# A nanobody against the UPF0235 protein DFQ59_105158

## The starting design and its footing

The starting design was a nanobody directed at DFQ59_105158, a UPF0235 protein from Gammaproteobacteria.

Target sequence: MSWYRWEDDELHLFLHIQPRASRDEVTGIQGDRLKVRITAPPVEGRANAHLVKFLAKLLGVPRSRVRVASGEQGRQKHLVVTNPGLLPPPLDAASRSGARTMDKG

Starting nanobody: QVQLQESGGGLVQAGGSLRLSCAASGNAGENYVMGWYRQAPGKEREFVAAIQSDGQFYYADSVKGRFTISRDNAKNTVYLQMNSLKPEDTAVYYCASGAPSYWGQGTQVTVSS

Structures and binding changes alike were computed, reflecting how a predictive model judged each variant's interface, and none was measured. Numbering is sequential along each chain rather than by an antibody scheme, and residues belong to the binder unless assigned to the target.

Val33, Tyr37, Phe47, Ala50 and Ala96 gathered around target Leu86, while Phe47 and Tyr58 lay against target Pro88 and Pro89. In CDR3, Ser97 and Gly98 made backbone hydrogen bonds with target Leu86 and Gly85, respectively. Asn31 of CDR1 and Gln52 of CDR2 met the target helix around Lys57, whose side chain formed a salt bridge with binder Asp54.

Each round was built on and compared with the best design so far, called the reference.

## CDR1, CDR3 and the target's loops

Round 1 put tryptophan in place of Tyr32, leucine in place of Gly35 and leucine in place of Tyr102. For this variant, the interface was predicted to bind far worse. Tyr32 had grazed target Gly60, Gly35 had grazed target Leu86, and Tyr102 had lacked a steady partner. No reliable pose emerged, and those faint contacts did not explain why.

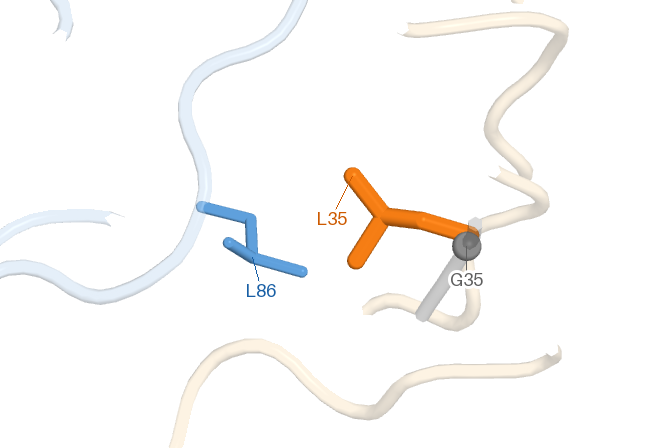
Leucine in place of Gly35 near target Leu86, with old side chains gray, new ones orange and target residues blue. Throughout, dashed lines are the polar contacts of just the one model drawn; the text goes by what most predictions agree on, which may be fewer bonds.

Round 2 brought leucine in place of Ala99, glycine in place of Pro100 and aspartate in place of Ser101. The predicted consequence was strengthened binding. These CDR3 positions had hardly engaged the target. Now Leu99 rested against target Val61 and Arg65, Gly100 made a backbone hydrogen bond with target Asn83, and Asp101 bonded to that asparagine and formed a salt bridge with target Arg65. Glycine offers the backbone NH that proline lacks, and aspartate complements arginine's charge, though the individual contributions were not separated. Asp54 stopped packing on target Lys57 but kept its salt bridge. This design became the reference.

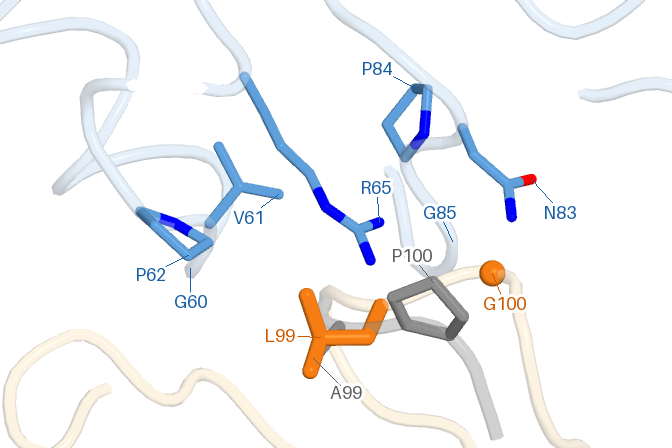
Leucine in place of Ala99 and glycine in place of Pro100, near target Val61, Arg65 and Asn83.

Following round 3, with tryptophan in place of Gly35 and valine in place of Gly98, the binder was expected to bind far more weakly. The glycines had sat beside target Leu86 and Gly85, and the variant could not be placed with confidence. Either new side chain may have crowded that close approach.

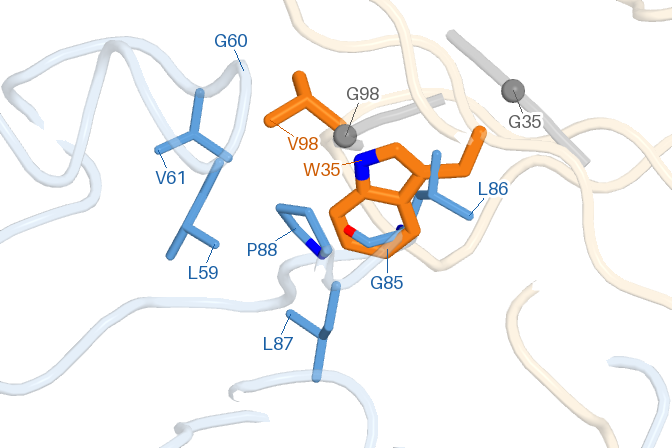
Valine in place of Gly98 and tryptophan in place of Gly35, overlaid on the earlier pose near target Gly85 and Leu86.

For round 4, with threonine in place of Asn31, tryptophan in place of Tyr32 and alanine in place of Ser97, the modelled interface was far worse. The CDR1 pair had only brushed target Gly60, and Ser97 had bonded to target Leu86 through backbone atoms that alanine also has. The old contacts therefore gave no clear reason why the pose became uncertain.

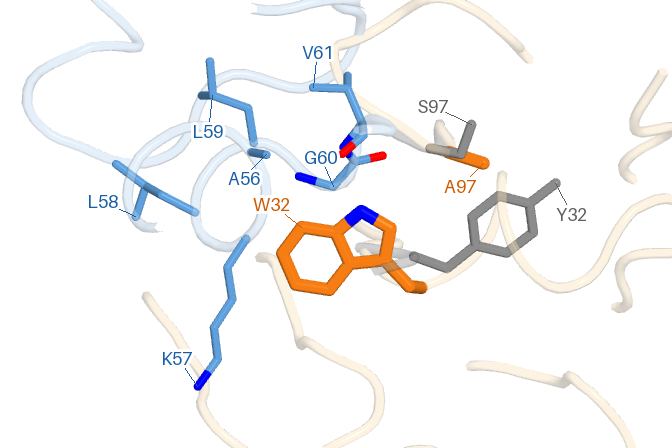
Tryptophan in place of Tyr32 and alanine in place of Ser97, overlaid on the earlier pose near target Lys57 to Val61.

Round 5 combined valine in place of Tyr59, phenylalanine in place of Gly98 and threonine in place of Leu99. The computed consequence was greatly weakened binding, with no dependable pose. Tyr59 had only skimmed target Pro89. A ring at 98 may have obstructed the backbone bond to target Gly85, and threonine offered less nonpolar surface for target Val61.

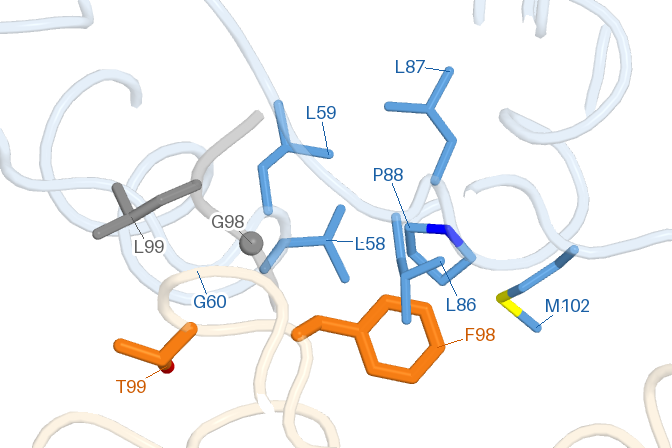
Phenylalanine in place of Gly98 and threonine in place of Leu99, near target Leu59, Gly60 and Leu86.

Following isoleucine in place of Tyr58, arginine in place of Leu99 and leucine in place of Asp101 in round 6, predicted binding fell sharply. No pose was trustworthy. The ring that had covered target Leu58 and Pro88 was gone, and target Arg65 would have lost its acidic partner while gaining a potentially repulsive positive neighbour.

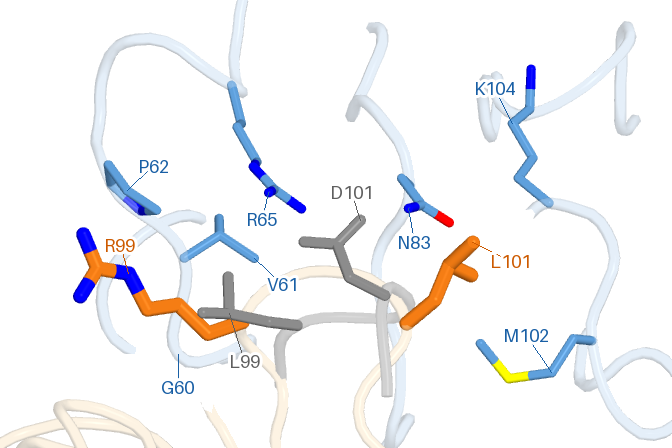
Arginine in place of Leu99 and leucine in place of Asp101, overlaid on the earlier pose near target Val61, Arg65 and Asn83.

For round 7, with proline in place of Asp54 and arginine in place of Ser97, the interface was predicted to bind much worse. The model settled on no pose. Proline could not keep the salt bridge to target Lys57, and arginine may have been too bulky where Ser97 had paired with target Leu86.

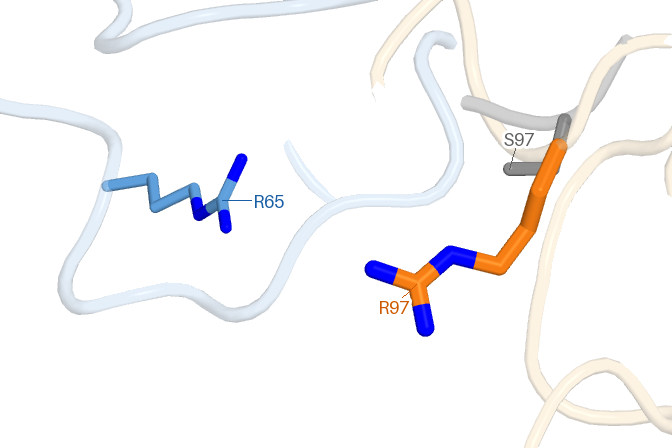
Arginine in place of Ser97, overlaid on the earlier pose with target Arg65.

## Around target Asn83 to Pro89

Round 8 introduced phenylalanine in place of Tyr32, alanine in place of Gly35 and leucine in place of Gly100. The expected consequence was much weaker binding. The binder shifted, and Leu100 merely brushed target Leu86 instead of bonding to target Asn83. Ala35 still grazed that leucine, while Phe32 had no steady partner. Asn31 and Asp54 gained contacts around target Lys57, apparently too little to offset losses that included Val33 on target Leu59 and Gly60, and Phe47 on target Pro88.

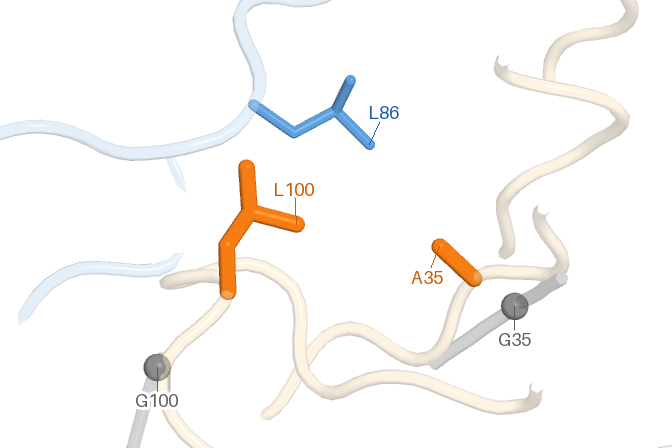
Leucine in place of Gly100 and alanine in place of Gly35 near target Leu86, with the old binder overlaid on the new pose.

Following round 9, with leucine in place of both Gly100 and Asp101, the binder was predicted to bind far more weakly. Its position became uncertain. Both old residues had bonded to target Asn83, and a hydrocarbon side chain could not supply the charge that had paired with target Arg65.

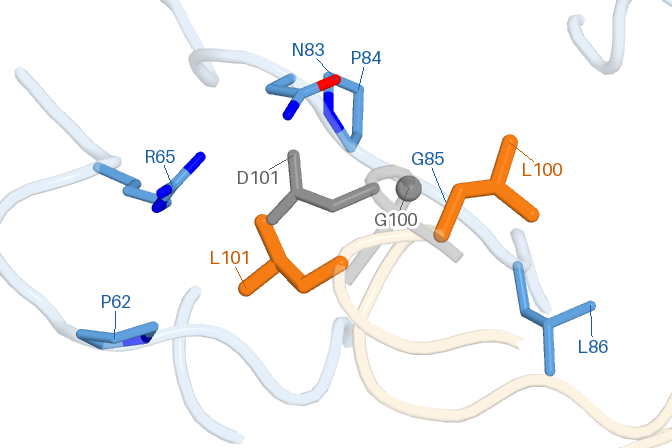
Leucines in place of Gly100 and Asp101, near target Arg65 and Asn83.

For round 10, with valine in place of Ala50, phenylalanine in place of Tyr58 and lysine in place of Gly100, the computed interface was far poorer. No convincing pose remained. Phenylalanine kept the ring used against target Pro88, but valine may have crowded target Leu86, or lysine disturbed the backbone bond to target Asn83.

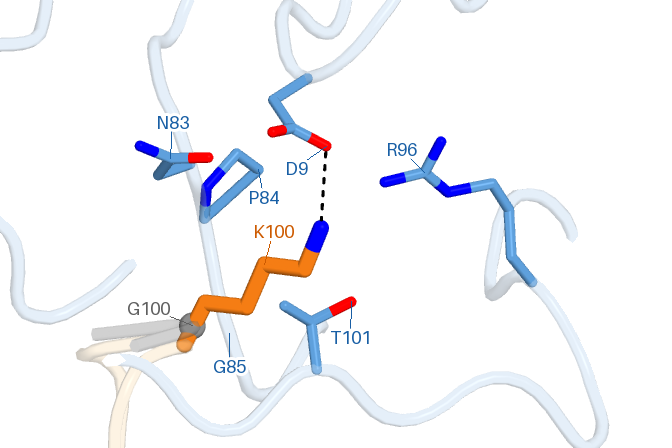
Lysine in place of Gly100, near target Asn83, Pro84 and Gly85.

Round 11 tried histidine in place of Gly35, valine in place of Tyr59 and serine in place of Gly100. The predicted consequence was severely weakened binding, without a reliable pose. Histidine added bulk beside target Leu86, and even serine may have disfavored the backbone shape that reached target Asn83.

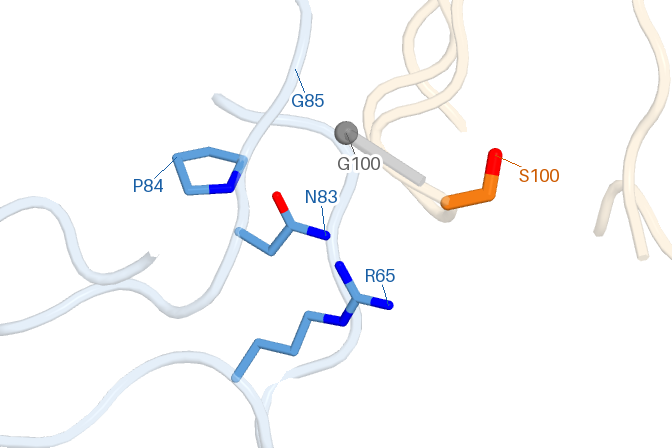
Serine in place of Gly100, overlaid on the earlier pose near target Arg65 and Asn83.

Following tyrosine in place of Gly98 and asparagine in place of Gly100 in round 12, the binder was expected to bind much more weakly. It could not be confidently docked. Both glycines had bonded to the target backbone, at Gly85 and Asn83, suggesting that at least one needed glycine's small size or flexibility.

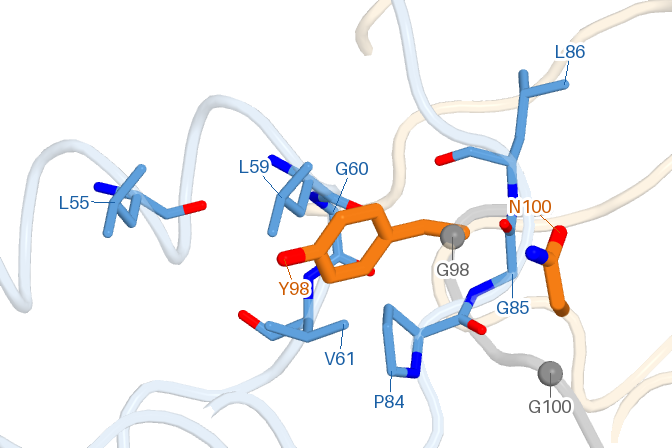
Tyrosine in place of Gly98 and asparagine in place of Gly100, overlaid on the earlier pose near target Pro84 to Leu86.

## CDR2 and CDR1 beside the target helix

For round 13, with leucine in place of Tyr58 and threonine in place of Tyr59, the interface was predicted to bind far worse. Binder Leu58 touched target Pro89, whereas the tyrosine had spanned target Leu58 and Pro88. Thr59 found no steady partner, and Asp54 lost its salt bridge to target Lys57. The broad aromatic ring may have helped seat CDR2.

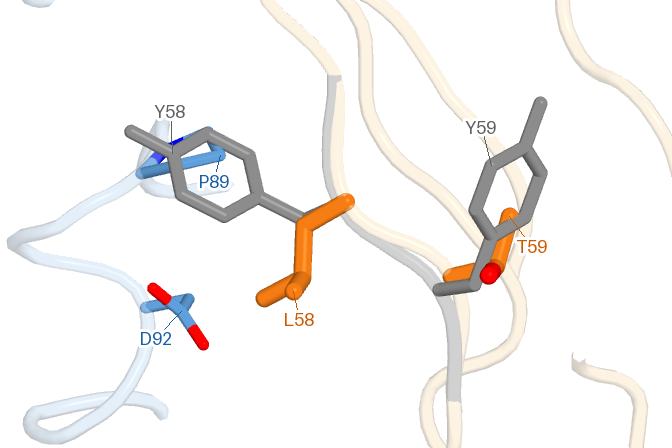
Leucine in place of Tyr58 and threonine in place of Tyr59 near target Pro89 and Asp92, with the old binder overlaid on the new pose.

Round 14 put asparagine in place of Tyr32 and alanine in place of Val33. The modelled consequence was stronger binding. Asn32 had no steady contact, and Ala33 only grazed target Gly60 and Leu86, giving up valine's packing on target Leu59 and Gly60. Phe47 also lost its packing on target Leu86, and Ser97 its backbone bond there. However, Glu30 now lay against target Pro62 and formed a salt bridge with target Arg63, while Asn31 packed against target Ala56. The smaller pair may have let CDR1 settle closer. This design became the reference.

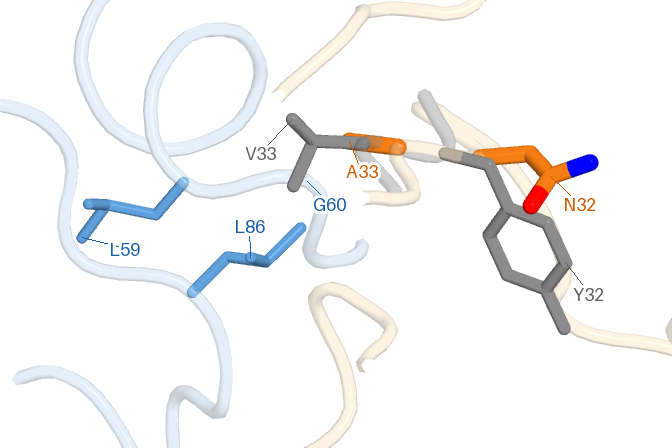
Alanine in place of Val33 and asparagine in place of Tyr32, near target Leu59, Gly60 and Leu86.

Following round 15, with isoleucine in place of Asn31 and threonine in place of Gln56, the binder was predicted to bind about as strongly as before. Ile31 gave up asparagine's packing on target Ala56, Lys57 and Gly60 and its hydrogen bond to target Val61. Glu30 lost its salt bridge, and Thr56 gained only a glancing touch on target Lys57. Those CDR1 contacts seemed dispensable, and the reference stood.

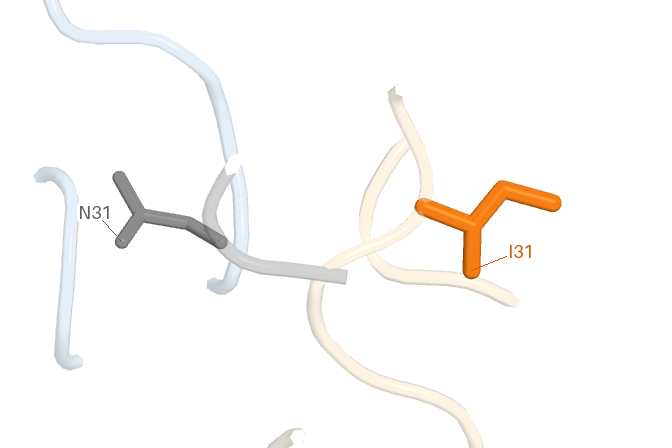
Isoleucine in place of Asn31, with the old binder overlaid on the new pose and no target residue close enough to draw.

For round 16, with glutamate in place of Gln52, phenylalanine in place of Tyr59 and glutamate in place of Gly98, the computed interface was far worse. No credible pose emerged. Glutamate lacked the amide donor with which Gln52 had presumably bonded to the backbone of target Lys57, and at 98 it added bulk and charge beside target Gly85.

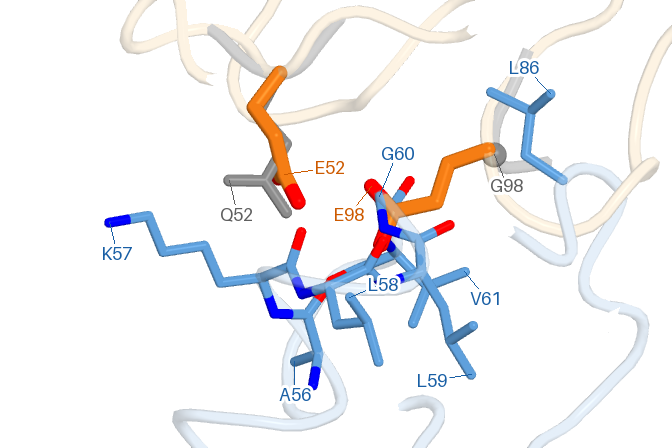
Glutamates in place of Gly98 and Gln52, overlaid on the earlier pose near target Lys57, Leu59 and Leu86.

Round 17 brought threonine in place of Ala28 and serine in place of Glu30. The predicted consequence was roughly preserved binding. Thr28 lost a faint touch on target Pro62, and Ser30 only brushed target Val61 and Pro62, abandoning the bonds to target Arg63. That salt bridge again appeared to add little, and the reference was kept.

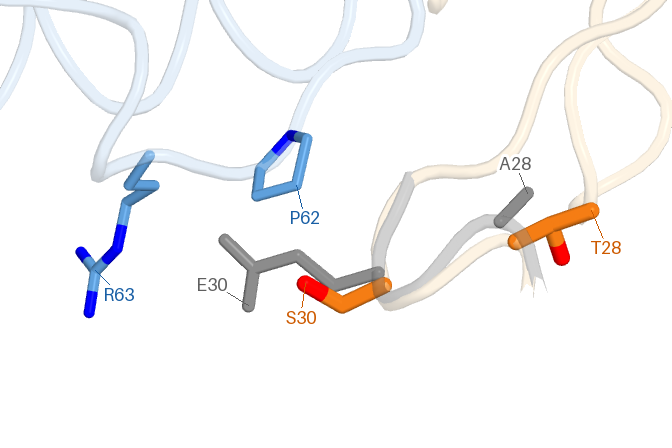
Serine in place of Glu30 and threonine in place of Ala28, near target Pro62 and Arg63.

## The charged contacts of CDR2 and CDR3

Following asparagine in place of Asp54 and threonine in place of Ser97 in round 18, expected binding dropped steeply. The binder moved, with neutral Asn54 bonding to the backbone of target Gly60 instead of pairing with target Lys57. Thr97, like serine, only grazed target Leu86. Gln52 bonded to target Leu59 and Leu99 reached target Trp6 and Asp9, while Glu30 and Asn31 lost contacts. Either the missing charge or threonine's branching could have unseated the binder.

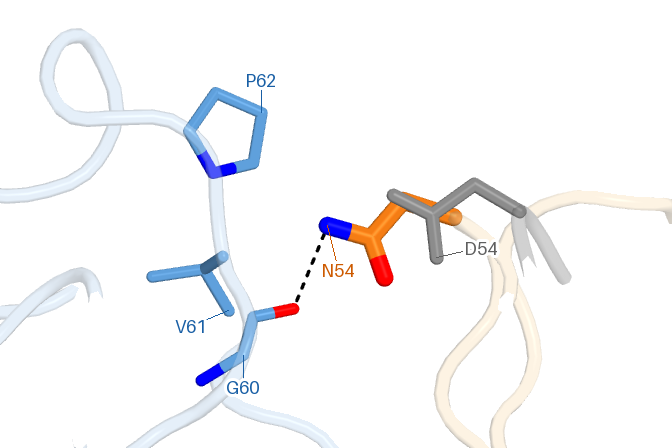
Asparagine in place of Asp54 near target Gly60 to Pro62, with the old binder overlaid on the new pose.

For round 19, with glutamine in place of Gly98 and serine in place of Asp101, the interface was predicted to bind far worse. The pose was unresolved. Serine removed the charge facing target Arg65, but the starting design had docked with serine there, which cast suspicion on the added bulk beside target Gly85.

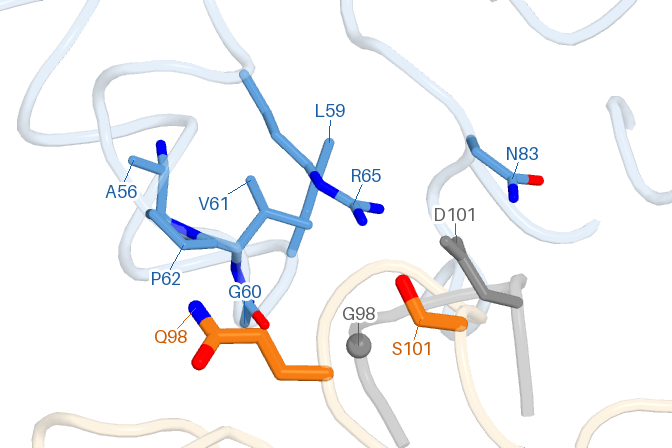
Glutamine in place of Gly98 and serine in place of Asp101, overlaid on the earlier pose near target Leu59, Arg65 and Asn83.

## The whole interface

The best design came from round 14 and carried Asn32, Ala33, Leu99, Gly100 and Asp101. It was predicted to bind far better than the start, with moderate confidence in its interface.

Final nanobody: QVQLQESGGGLVQAGGSLRLSCAASGNAGENNAMGWYRQAPGKEREFVAAIQSDGQFYYADSVKGRFTISRDNAKNTVYLQMNSLKPEDTAVYYCASGLGDYWGQGTQVTVSS

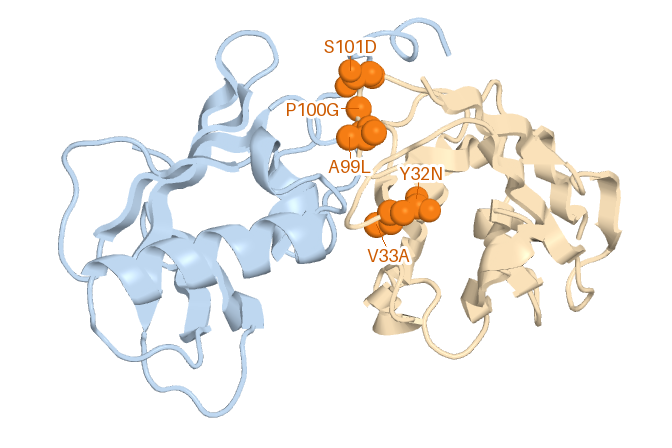
The final complex, with the target pale blue, the binder pale orange and side chains differing from the start as orange spheres.

The predictions favored a CDR3 lying close along the target's backbone, with Gly98 bonded to target Gly85 and Gly100 to target Asn83. Between them, nonpolar Leu99 packed against target Arg65, whose charge was met by Asp101. Tyr37, Ala50 and Ala96 surrounded target Leu86, and the rings of Phe47 and Tyr58 covered target Pro88. Target Lys57 took an amide at 52 and an acid at 54. Further along, framework residues including Trp103 met the target's Arg96 to Met102 stretch, contacts that no replacement tested.

In CDR1, the smaller pair at 32 and 33 was favored, while the contacts of Glu30 and Asn31 appeared optional. The changes to avoid were side chains at glycines 35, 98 and 100, replacement of Ser97, and loss of the ring at 58 or the acids at 54 and 101. Each was tried only alongside other replacements, so these cautions remained inferences from the predicted pattern.